# Fitting an antibody to an acidic, helical surface

How does an antibody grip a surface where greasy side chains lie among charged ones? Covering leucine, valine and tryptophan can be favorable, but covering aspartate or glutamate strips away water that polar partners must replace. This problem arises at a largely helical site on cytochrome b-c1 complex subunit 6 from Ancylostomatidae.

Target sequence: MPGDDEPLEEGVDQVKQWRERCAEQFTDLKARLDECNDRVNSRKETTETCVEELWDYVEQLDKCAIRKAFLSLK

Starting antibody Fv: VH: QVQLQQPGAELVKPGASVKLSCKASGYIFGITSDNWVKQRPGQGLEWIGNIIAELNILNYNEKFKRKATLTVDTSSSTAYMQLSSLTSDDSAVYYCVRSVITDGGLTYWGQGTLVTVSA VL: DIVMTQAAPSVSVTPGESVSISCRSSKSLLGSNGIRYLYWFLQRPGQSPQLLIYRGSNRASGVPDRFSGSGSGTAFTLRISRVEAEDVGVYYCLQDYILPETFGAGTKLELK

Computed backbone of the complex, before any changes:
């Protein structure tokens, strides 16, 4: 996996690239979201929602990626 | 300031398809959901569906699942909705709405595209 | 689907006075994280909707403090104090807690 010290690909969205790197830290949260989505999408009718799992994953991912993107500015 | 740009109007014939575009000007840092909303003249708002392109998540309101197809071109920050097999019931204003998932205060509406289906 | 009910299709108010607009959901919108997944929008005549309140009670940027949102898990209120002419339009509540996202039918604010 690419480390924090590897150069980013030029001409590509910097925050998006940091998200790909940050995603490796939150595989458990991603798995919980995927499991919830699979469960909800497999049912004919449900009151279950995955919005909280989505929030948990995205909050951590964006916090990591945006922070790293700003720290890389000189 | 982020703005969502939509064409103002589309005139189409029954049975045809139309592909509506929604292009963001400006950069949005957080992961976004691209939503589409229908408003018939003088009527309320209906959610059609959303796409969270960064996470490969796509959801449709069942009422529109056979009518609408949502896509995003991430390189141009442009969301698309294709409406198929158009009838007069599809005549409406269609809004794109882009929101940051973890910051609901960052919610942006396009000005809407008036789709008119006429024989 | 969660049904969002705005019982009053319209309200009339004298400029300078206060008004409250109600919205009720058929199921709780309060997540285990403490977030209320309820939004308020204003659609002025001829315009697209504009965000006023997000997640129950948070004012969007640029929205005057005379707009306030409050509520529980199923009952929500938008309060508008010192109503001005620019406040005329249709007010919608929206939930995004359980898909499909659903709007209330709207409450039109008119001046007396």
């Amino acid at each position: 996996m690419p480390g924090d010290d590897e150069p980013l690909e030029e001409g590509v969205d910097q925050v998006k690239q940091w998200r790909e790197r940050c995603a490796e830290q939150f595989t458990d949260l991603k798995a919980r979201l995927d499991e919830c989505n699979d469960r909800v999408n497999s049912r004919k009718e449900t009151t279950e929602t995955c919005v909280e799992e989505l929030w948990d994953y995205v909050e951590q991912l964006d916090k990591c990626a945006i922070r790293k993107a700003f720290l890389s500015l000189k | 300031q982020v703005q969502l740009q939509q064409p103002g109007a589309e005139l189409v014939k029954p049975g045809a398809s139309v592909k509506l575009s929604c292009k963001a000007s400006g950069y949005i840092f957080g992961i976004t959901s691209d939503n589409w909303v229908k408003q018939r003249p003088g009527q309320g708002l209906e959610w059609i569906g959303n796409i969270i392109a960064e996470l490969n998540i796509l959801n449709y309101n069942e009422k529109f699942k056979r009518k609408a197809t949502l896509t995003v071109d991430t390189s141009s920050s442009t969301a698309y909705m294709q409406l198929s097999s158009l009838t007069s019931d599809d005549s409406a204003v269609y809004y794109c709405v882009r929101s940051v998932i973890t910051d609901g205060g960052l919610t942006y509406w396009g000005q809407g595209t008036l789709v008119t289906v006429s024989a | 689907d969660i049904v969002m009910t705005q019982a009053a299709p319209s309200v009339s108010v004298t400029p300078g006075e206060s008004v409250s607009i109600s919205c009720r959901s058929s199921k709780s919108l309060l997540g285990s994280n403490g977030i209320r997944y309820l939004y308020w929008f204003l659609q002025r005549p001829g315009q697209s909707p504009q965000l006023l309140i997000y997640r129950g009670s948070n004012r969007a940027s640029g929205v005057p403090d005379r707009f306030s949102g409050s509520g529980s898990g199923t009952a929500f209120t938008l309060r508008i104090s010192r109503v001005e002419a620019e406040d005329v339009g249709v007010y919608y509540c929206l939930q995004d807690y359980i898909l499909p996202e659903t709007f209330g039918a709207g409450t039109k604010l008119e001046l007396k």

All structures and binding outcomes here come from computational prediction, not from experiment. Numbering runs sequentially along each chain. Antibody residues are labeled heavy or light, and all others belong to the target. Each variant is compared with the template, the best design so far.

## 1. Heavy L55Q with light G31Y, S32R and D96H

Heavy L55 packs against Y57, and light S32 hydrogen-bonds to E52. Light G31 and D96 only graze E52 and V51, respectively.

The variant comes out behind in the prediction. Light Y31 packs on E52 and bonds to D56, but light R32 finds no steady partner, and backbone bonds to R19 and T49 disappear. These losses may outweigh the gains.

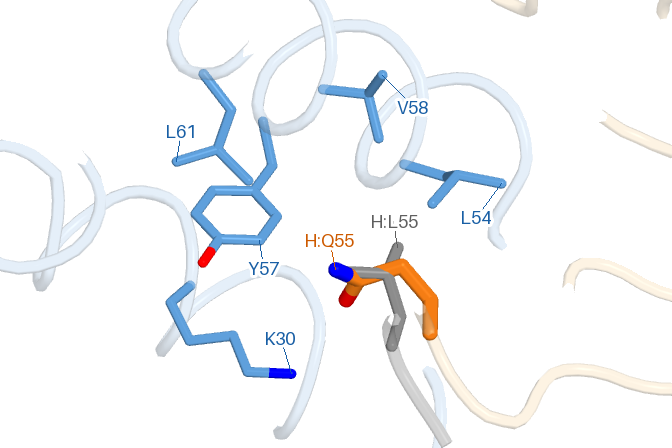
Heavy L55Q near target L54, Y57 and V58, with the old side chain gray, the new one orange and target residues blue. Here and below, any dashes link polar atoms that lie close in one sampled model; the text follows the consensus of the predictions, so the two can differ.

## 2. Heavy G30A

Heavy G30, in CDR-H1, lightly brushes R19, D62 and I66.

Predicted affinity is essentially unchanged. Alanine makes the same faint contacts, so a methyl group seems to fit without reaching anything useful.

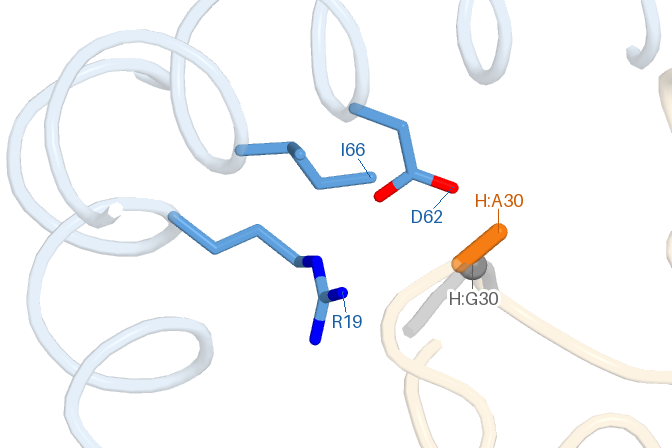
Heavy G30A beside target R19, D62 and I66.

## 3. Heavy L55G

This mutation removes the CDR-H2 side chain that rests on Y57.

Computed binding goes down sharply, and no reliable complex emerges. Glycine offers no packing surface and loosens the backbone, and either effect could explain the loss.

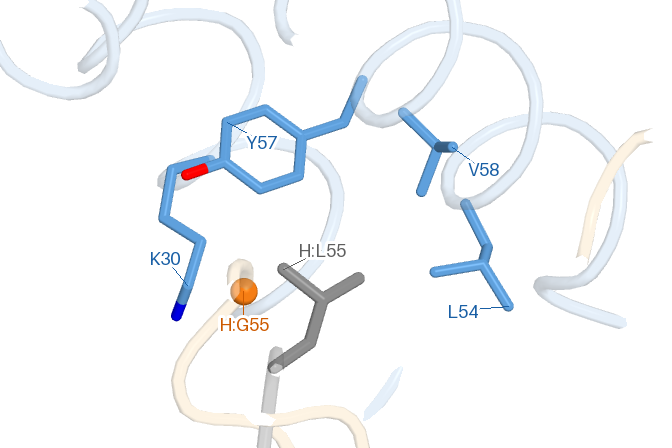
Heavy L55G near target L54, Y57 and V58.

## 4. Heavy G30E and I31P with light R55K and Y97S

Next to heavy G30, heavy I31 packs on R19, V58 and D62 and makes a backbone bond to D62. Light Y97 packs on T49 and V51 and bonds to T49 and E52, while light R55 skims W55.

Predicted affinity decreases greatly, and the binding geometry is uncertain. Proline lacks a backbone hydrogen to donate, glutamate might repel D62, and serine gives up packing. Four simultaneous mutations leave the cause open.

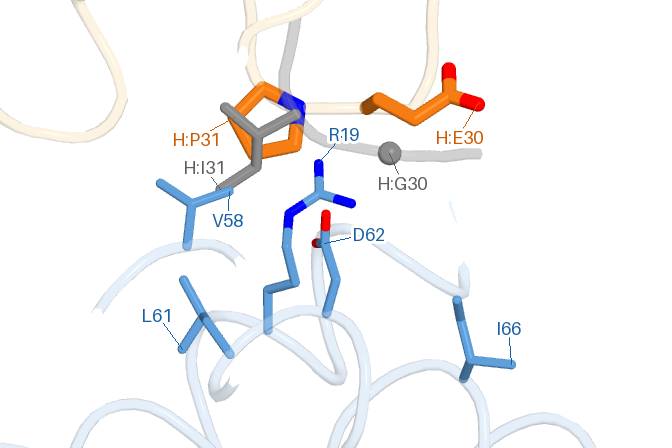
Heavy I31P and G30E near target R19, V58, D62 and I66.

## 5. Light N33S and Y97T

Light N33 makes only glancing contact with E52 and W55. Light Y97 sits in CDR-L3 against T49, V51 and E52.

The pair falls far behind in the prediction, without a dependable pose. Both variants with a small polar residue at light 97 have fared badly, suggesting a need for bulk, though neither isolates it.

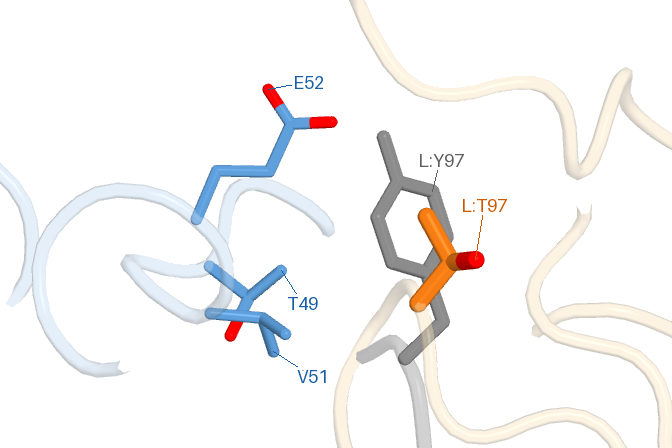
Light Y97T beside target T49, V51 and E52.

## 6. Heavy I101Y and light Y37I

Heavy I101, in CDR-H3, lies against L54 and V58. Light Y37 packs on V51.

Computed binding goes down. Heavy Y101 adds contact with W55, but heavy T102 loses W55 and V58, light I35 loses W55, and light I37 has no lasting contact. The new ring may crowd out its neighbors.

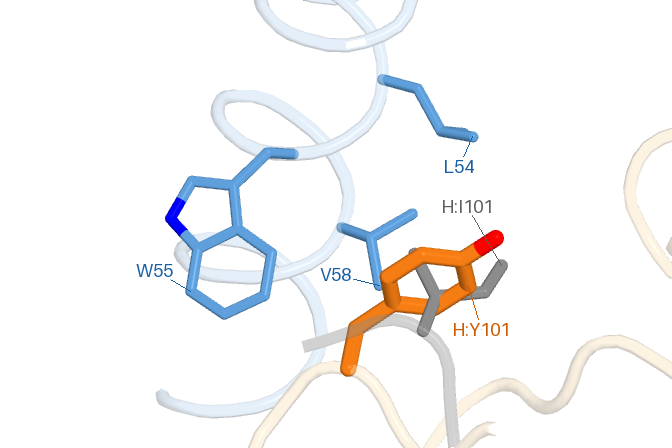
Heavy I101Y against target L54, W55 and V58.

## 7. Heavy I31K and E54S with light I35V and D96S

Heavy I31 lies among R19, V58 and D62, and heavy E54 forms a salt bridge with R19. Light I35 packs on W55, and light D96 grazes V51.

Predicted affinity drops steeply, with no trustworthy pose. Removing the acidic partner of R19 while adding a positive charge nearby is a plausible cause.

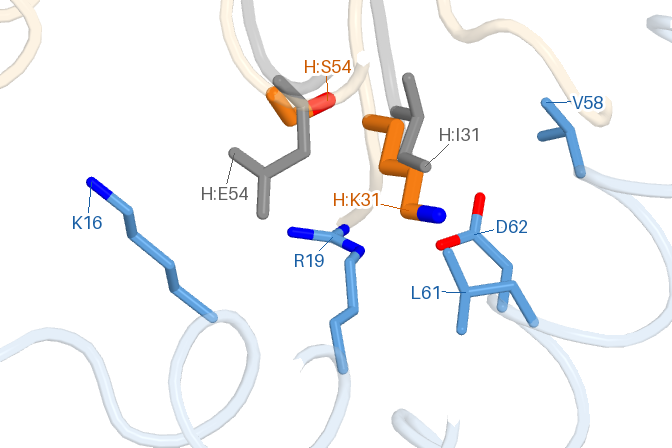
Heavy I31K and E54S, laid onto the template's pose, near target R19, V58 and D62.

## 8. Heavy G30K and light S32H

Heavy G30 has little contact with D62 or I66. Light S32 bonds to E52 through backbone and side chain.

This variant comes out ahead in the prediction and becomes the template. Heavy K30 packs on D62 and I66, light H32 keeps both bonds and adds packing on E52, and heavy T102 gains a backbone bond to W55. Lysine's reach and charge probably suit the acidic surroundings, although no salt bridge appears and the two mutations share the credit.

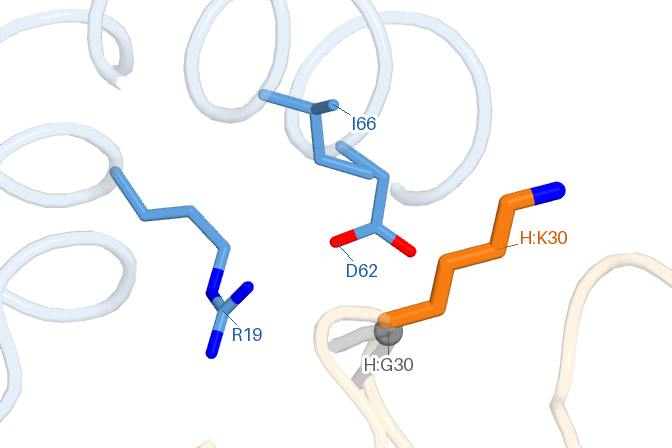
Heavy G30K beside target R19, D62 and I66.

## 9. Heavy L55Y and I101F with light G31D and I98F

Heavy L55 now only skirts L54, Y57 and V58, while heavy I101 packs on L54 and V58. Light G31 brushes E52, and light I98 rests on T49.

Computed binding goes down a long way, and the antibody cannot be placed with confidence. Three new rings may overfill the interface, and aspartate may repel E52.

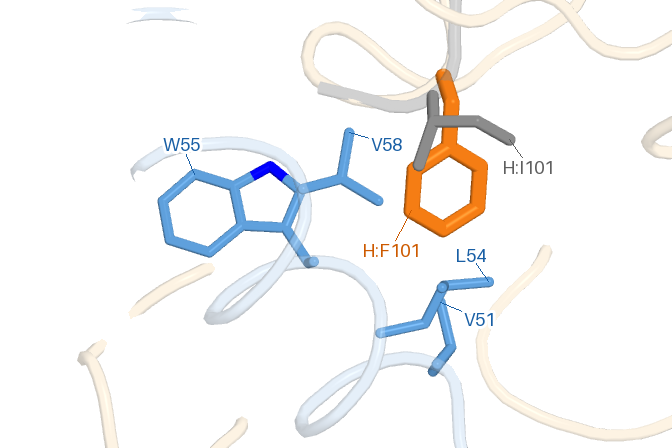
Heavy I101F near target V51, L54, W55 and V58.

## 10. Heavy F29D

Heavy F29 packs on V15 and I66, and its backbone bonds to R19.

Predicted affinity increases, and heavy D29 joins the template. Its contacts match those of phenylalanine, so they do not explain the gain. Attraction to nearby K16 or R19 is one possibility.

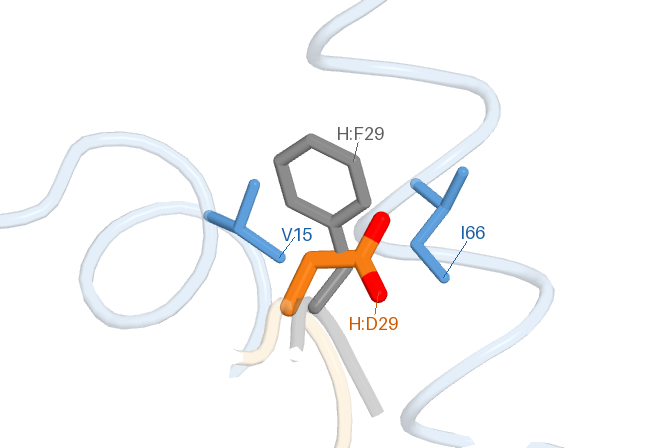
Heavy F29D beside target V15 and I66.

## 11. Light R55S

In this template, light R55 of CDR-L2 packs on W55.

Computed binding holds about level, and the template stays. Serine has no steady contact, and light Y97 loses its packing on T49. The arginine's contact appears dispensable.

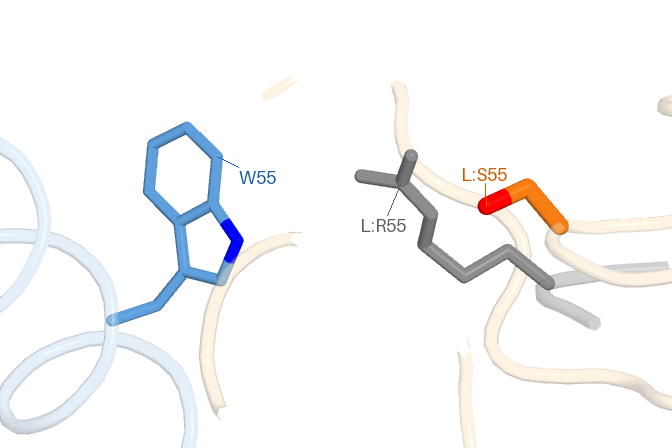
Light R55S near target W55.

## 12. Light Y37Q

Light Y37, in CDR-L1, still packs on V51.

The prediction is roughly a tie, so the mutation is not kept. Glutamine finds no stable partner, light I35 leaves W55, and light Y97 loses its bond to E52. A new backbone bond from light N33 to E52 may compensate.

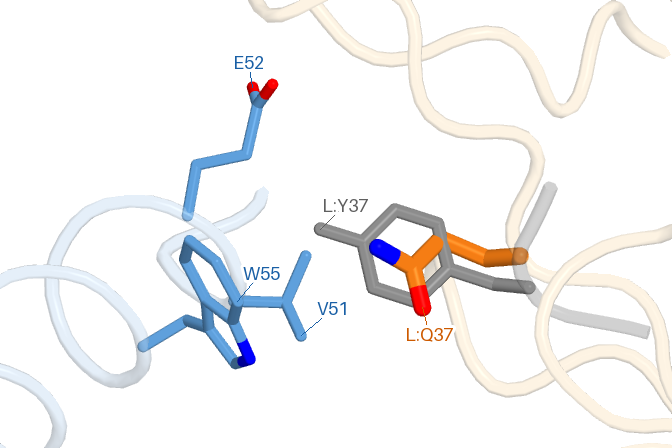
Light Y37Q near target V51, E52 and W55.

## 13. Heavy Y27F, E54K and L55I with light Y37H

Heavy Y27 packs on and bonds to D13. Heavy E54 packs on K16 and pairs with R19. Heavy L55 skirts Y57 and its neighbors, and light Y37 touches V51.

Predicted affinity decreases markedly. Heavy F27, lacking the hydroxyl, loses the D13 bond, and heavy K54 puts a positive charge close to R19. Light H37 shifts to W55. Repulsion and the missing bond are the likeliest causes.

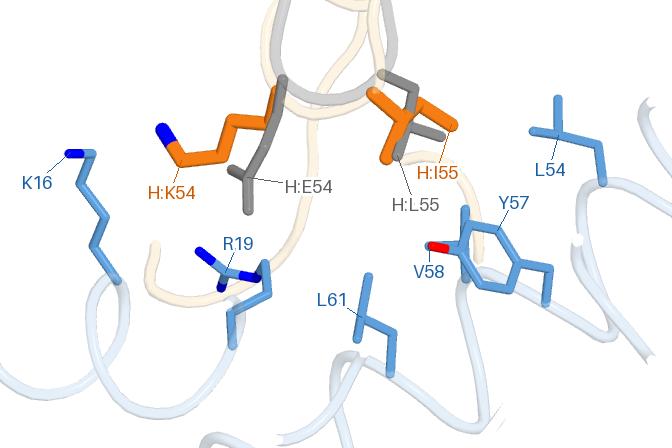
Heavy L55I and E54K near target K16, R19, L54 and Y57.

## 14. Heavy K30F and light G31Y

Heavy K30 packs on D62 and I66, while light G31 has only slight contact with E52.

The variant comes out behind in the prediction. Heavy F30 keeps lysine's partners but lacks its charge. Light Y31 packs on E52, while light H32 loses its packing and backbone bond there. As in variant 1, tyrosine may be displacing its neighbor.

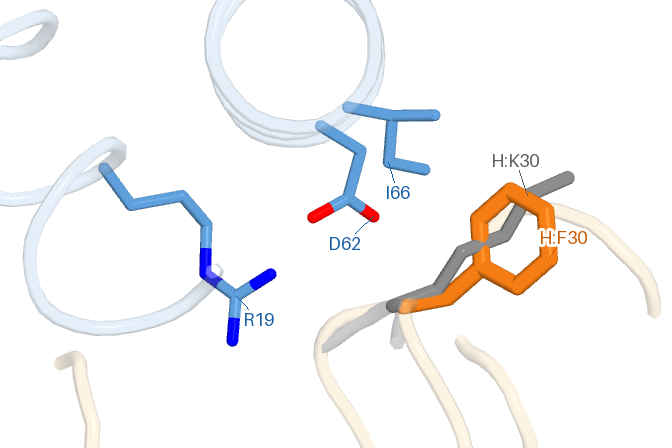
Heavy K30F beside target R19, D62 and I66.

## 15. Light H32R and I98Q

Light H32 packs on E52 and holds it with a backbone bond. Light I98 packs on T49.

Predicted affinity stays about the same, and neither mutation is kept. Light R32 adds salt bridges to E52 and E53, but light Q98 scarcely reaches T49 and light Y97 loses its E52 bond. Gains and losses may cancel.

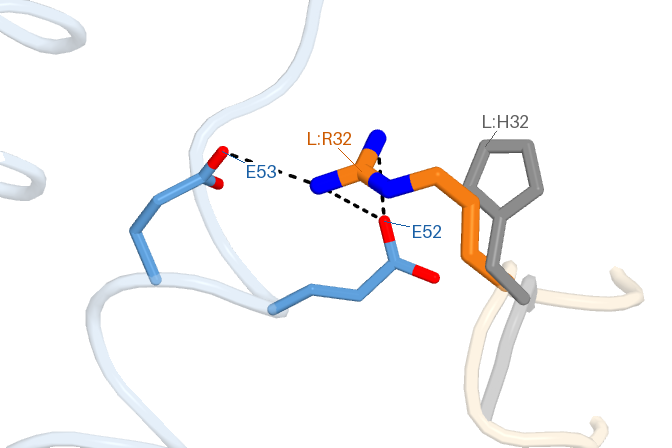
Light H32R beside target E52 and E53.

## 16. Heavy D29N, K30G and D103E with light H32S

Heavy D29 packs on V15 and I66, heavy K30 on D62 and I66, and light H32 on E52. Heavy D103 grazes W55.

Computed binding goes down substantially. Heavy N29 keeps only the backbone bond to R19, heavy G30 and light S32 give up their packing, and heavy E103 has no steady contact. Undoing variant 8 while neutralizing heavy 29 probably accounts for the decline.

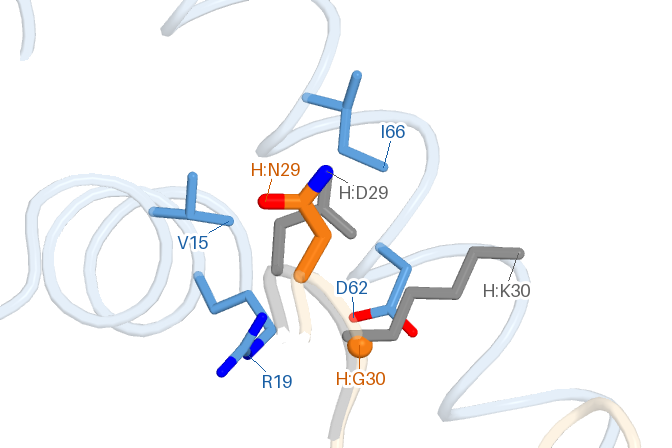
Heavy D29N and K30G near target V15, R19, D62 and I66.

## 17. Heavy I101T with light I35L, Y37Q and Y97L

Heavy I101 packs on L54 and V58, light I35 on W55, and light Y37 on V51. Light Y97 packs on T49, V51 and E52 and bonds to T49 and E52.

Predicted affinity increases, and all four mutations enter the template. Heavy T101 keeps its packing and adds a backbone bond to W55. Light L35 leaves W55, which light Q37 and D96 now cover. Light L97 retains the T49 bond and E52 packing, while light L99 takes up T49 and V51. Since light Y37Q alone made little difference, the gain probably depends on the other mutations or on joint repacking.

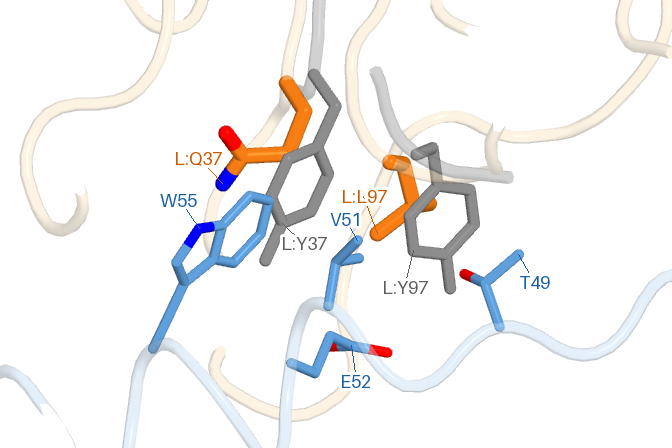
Light Y97L and Y37Q near target T49, V51, E52 and W55.

## What this target wants

Variant 17 is the best design, far ahead of the start in the prediction and with a confidently modelled interface. It carries heavy F29D, G30K and I101T and light S32H, I35L, Y37Q and Y97L.

Final sequence: VH: QVQLQQPGAELVKPGASVKLSCKASGYIDKITSDNWVKQRPGQGLEWIGNIIAELNILNYNEKFKRKATLTVDTSSSTAYMQLSSLTSDDSAVYYCVRSVTTDGGLTYWGQGTLVTVSA VL: DIVMTQAAPSVSVTPGESVSISCRSSKSLLGHNGLRQLYWFLQRPGQSPQLLIYRGSNRASGVPDRFSGSGSGTAFTLRISRVEAEDVGVYYCLQDLILPETFGAGTKLELK

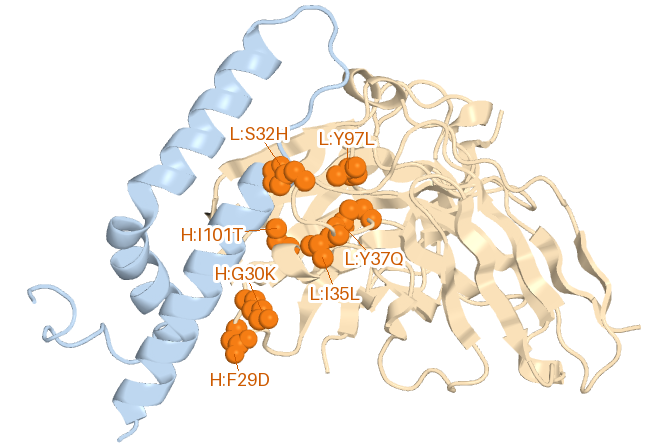
The final complex, with the target pale blue, the antibody pale orange and side chains that differ from the start as orange spheres.

Around the charged residues, the predictions favor tyrosine at heavy 27 for D13, glutamate at heavy 54 for R19, aspartate at heavy 29, and lysine at heavy 30 beside D62 and I66. Light 32 suits a polar residue large enough to pack on E52.

Around L54, W55 and V58, they favor compact, branched side chains: isoleucine at heavy 31 and 52, and threonine at heavy 101 and 102. Aliphatic residues at light 97 to 99 cover T49, V51 and E52, with light Q37 and D96 against W55.

The clearest mutation to avoid is glycine in place of heavy L55. Evidence from combined mutations also argues against rings at heavy 101 or light 31, small polar residues at light 97, proline or lysine at heavy 31, and a positive charge facing R19 from heavy 54.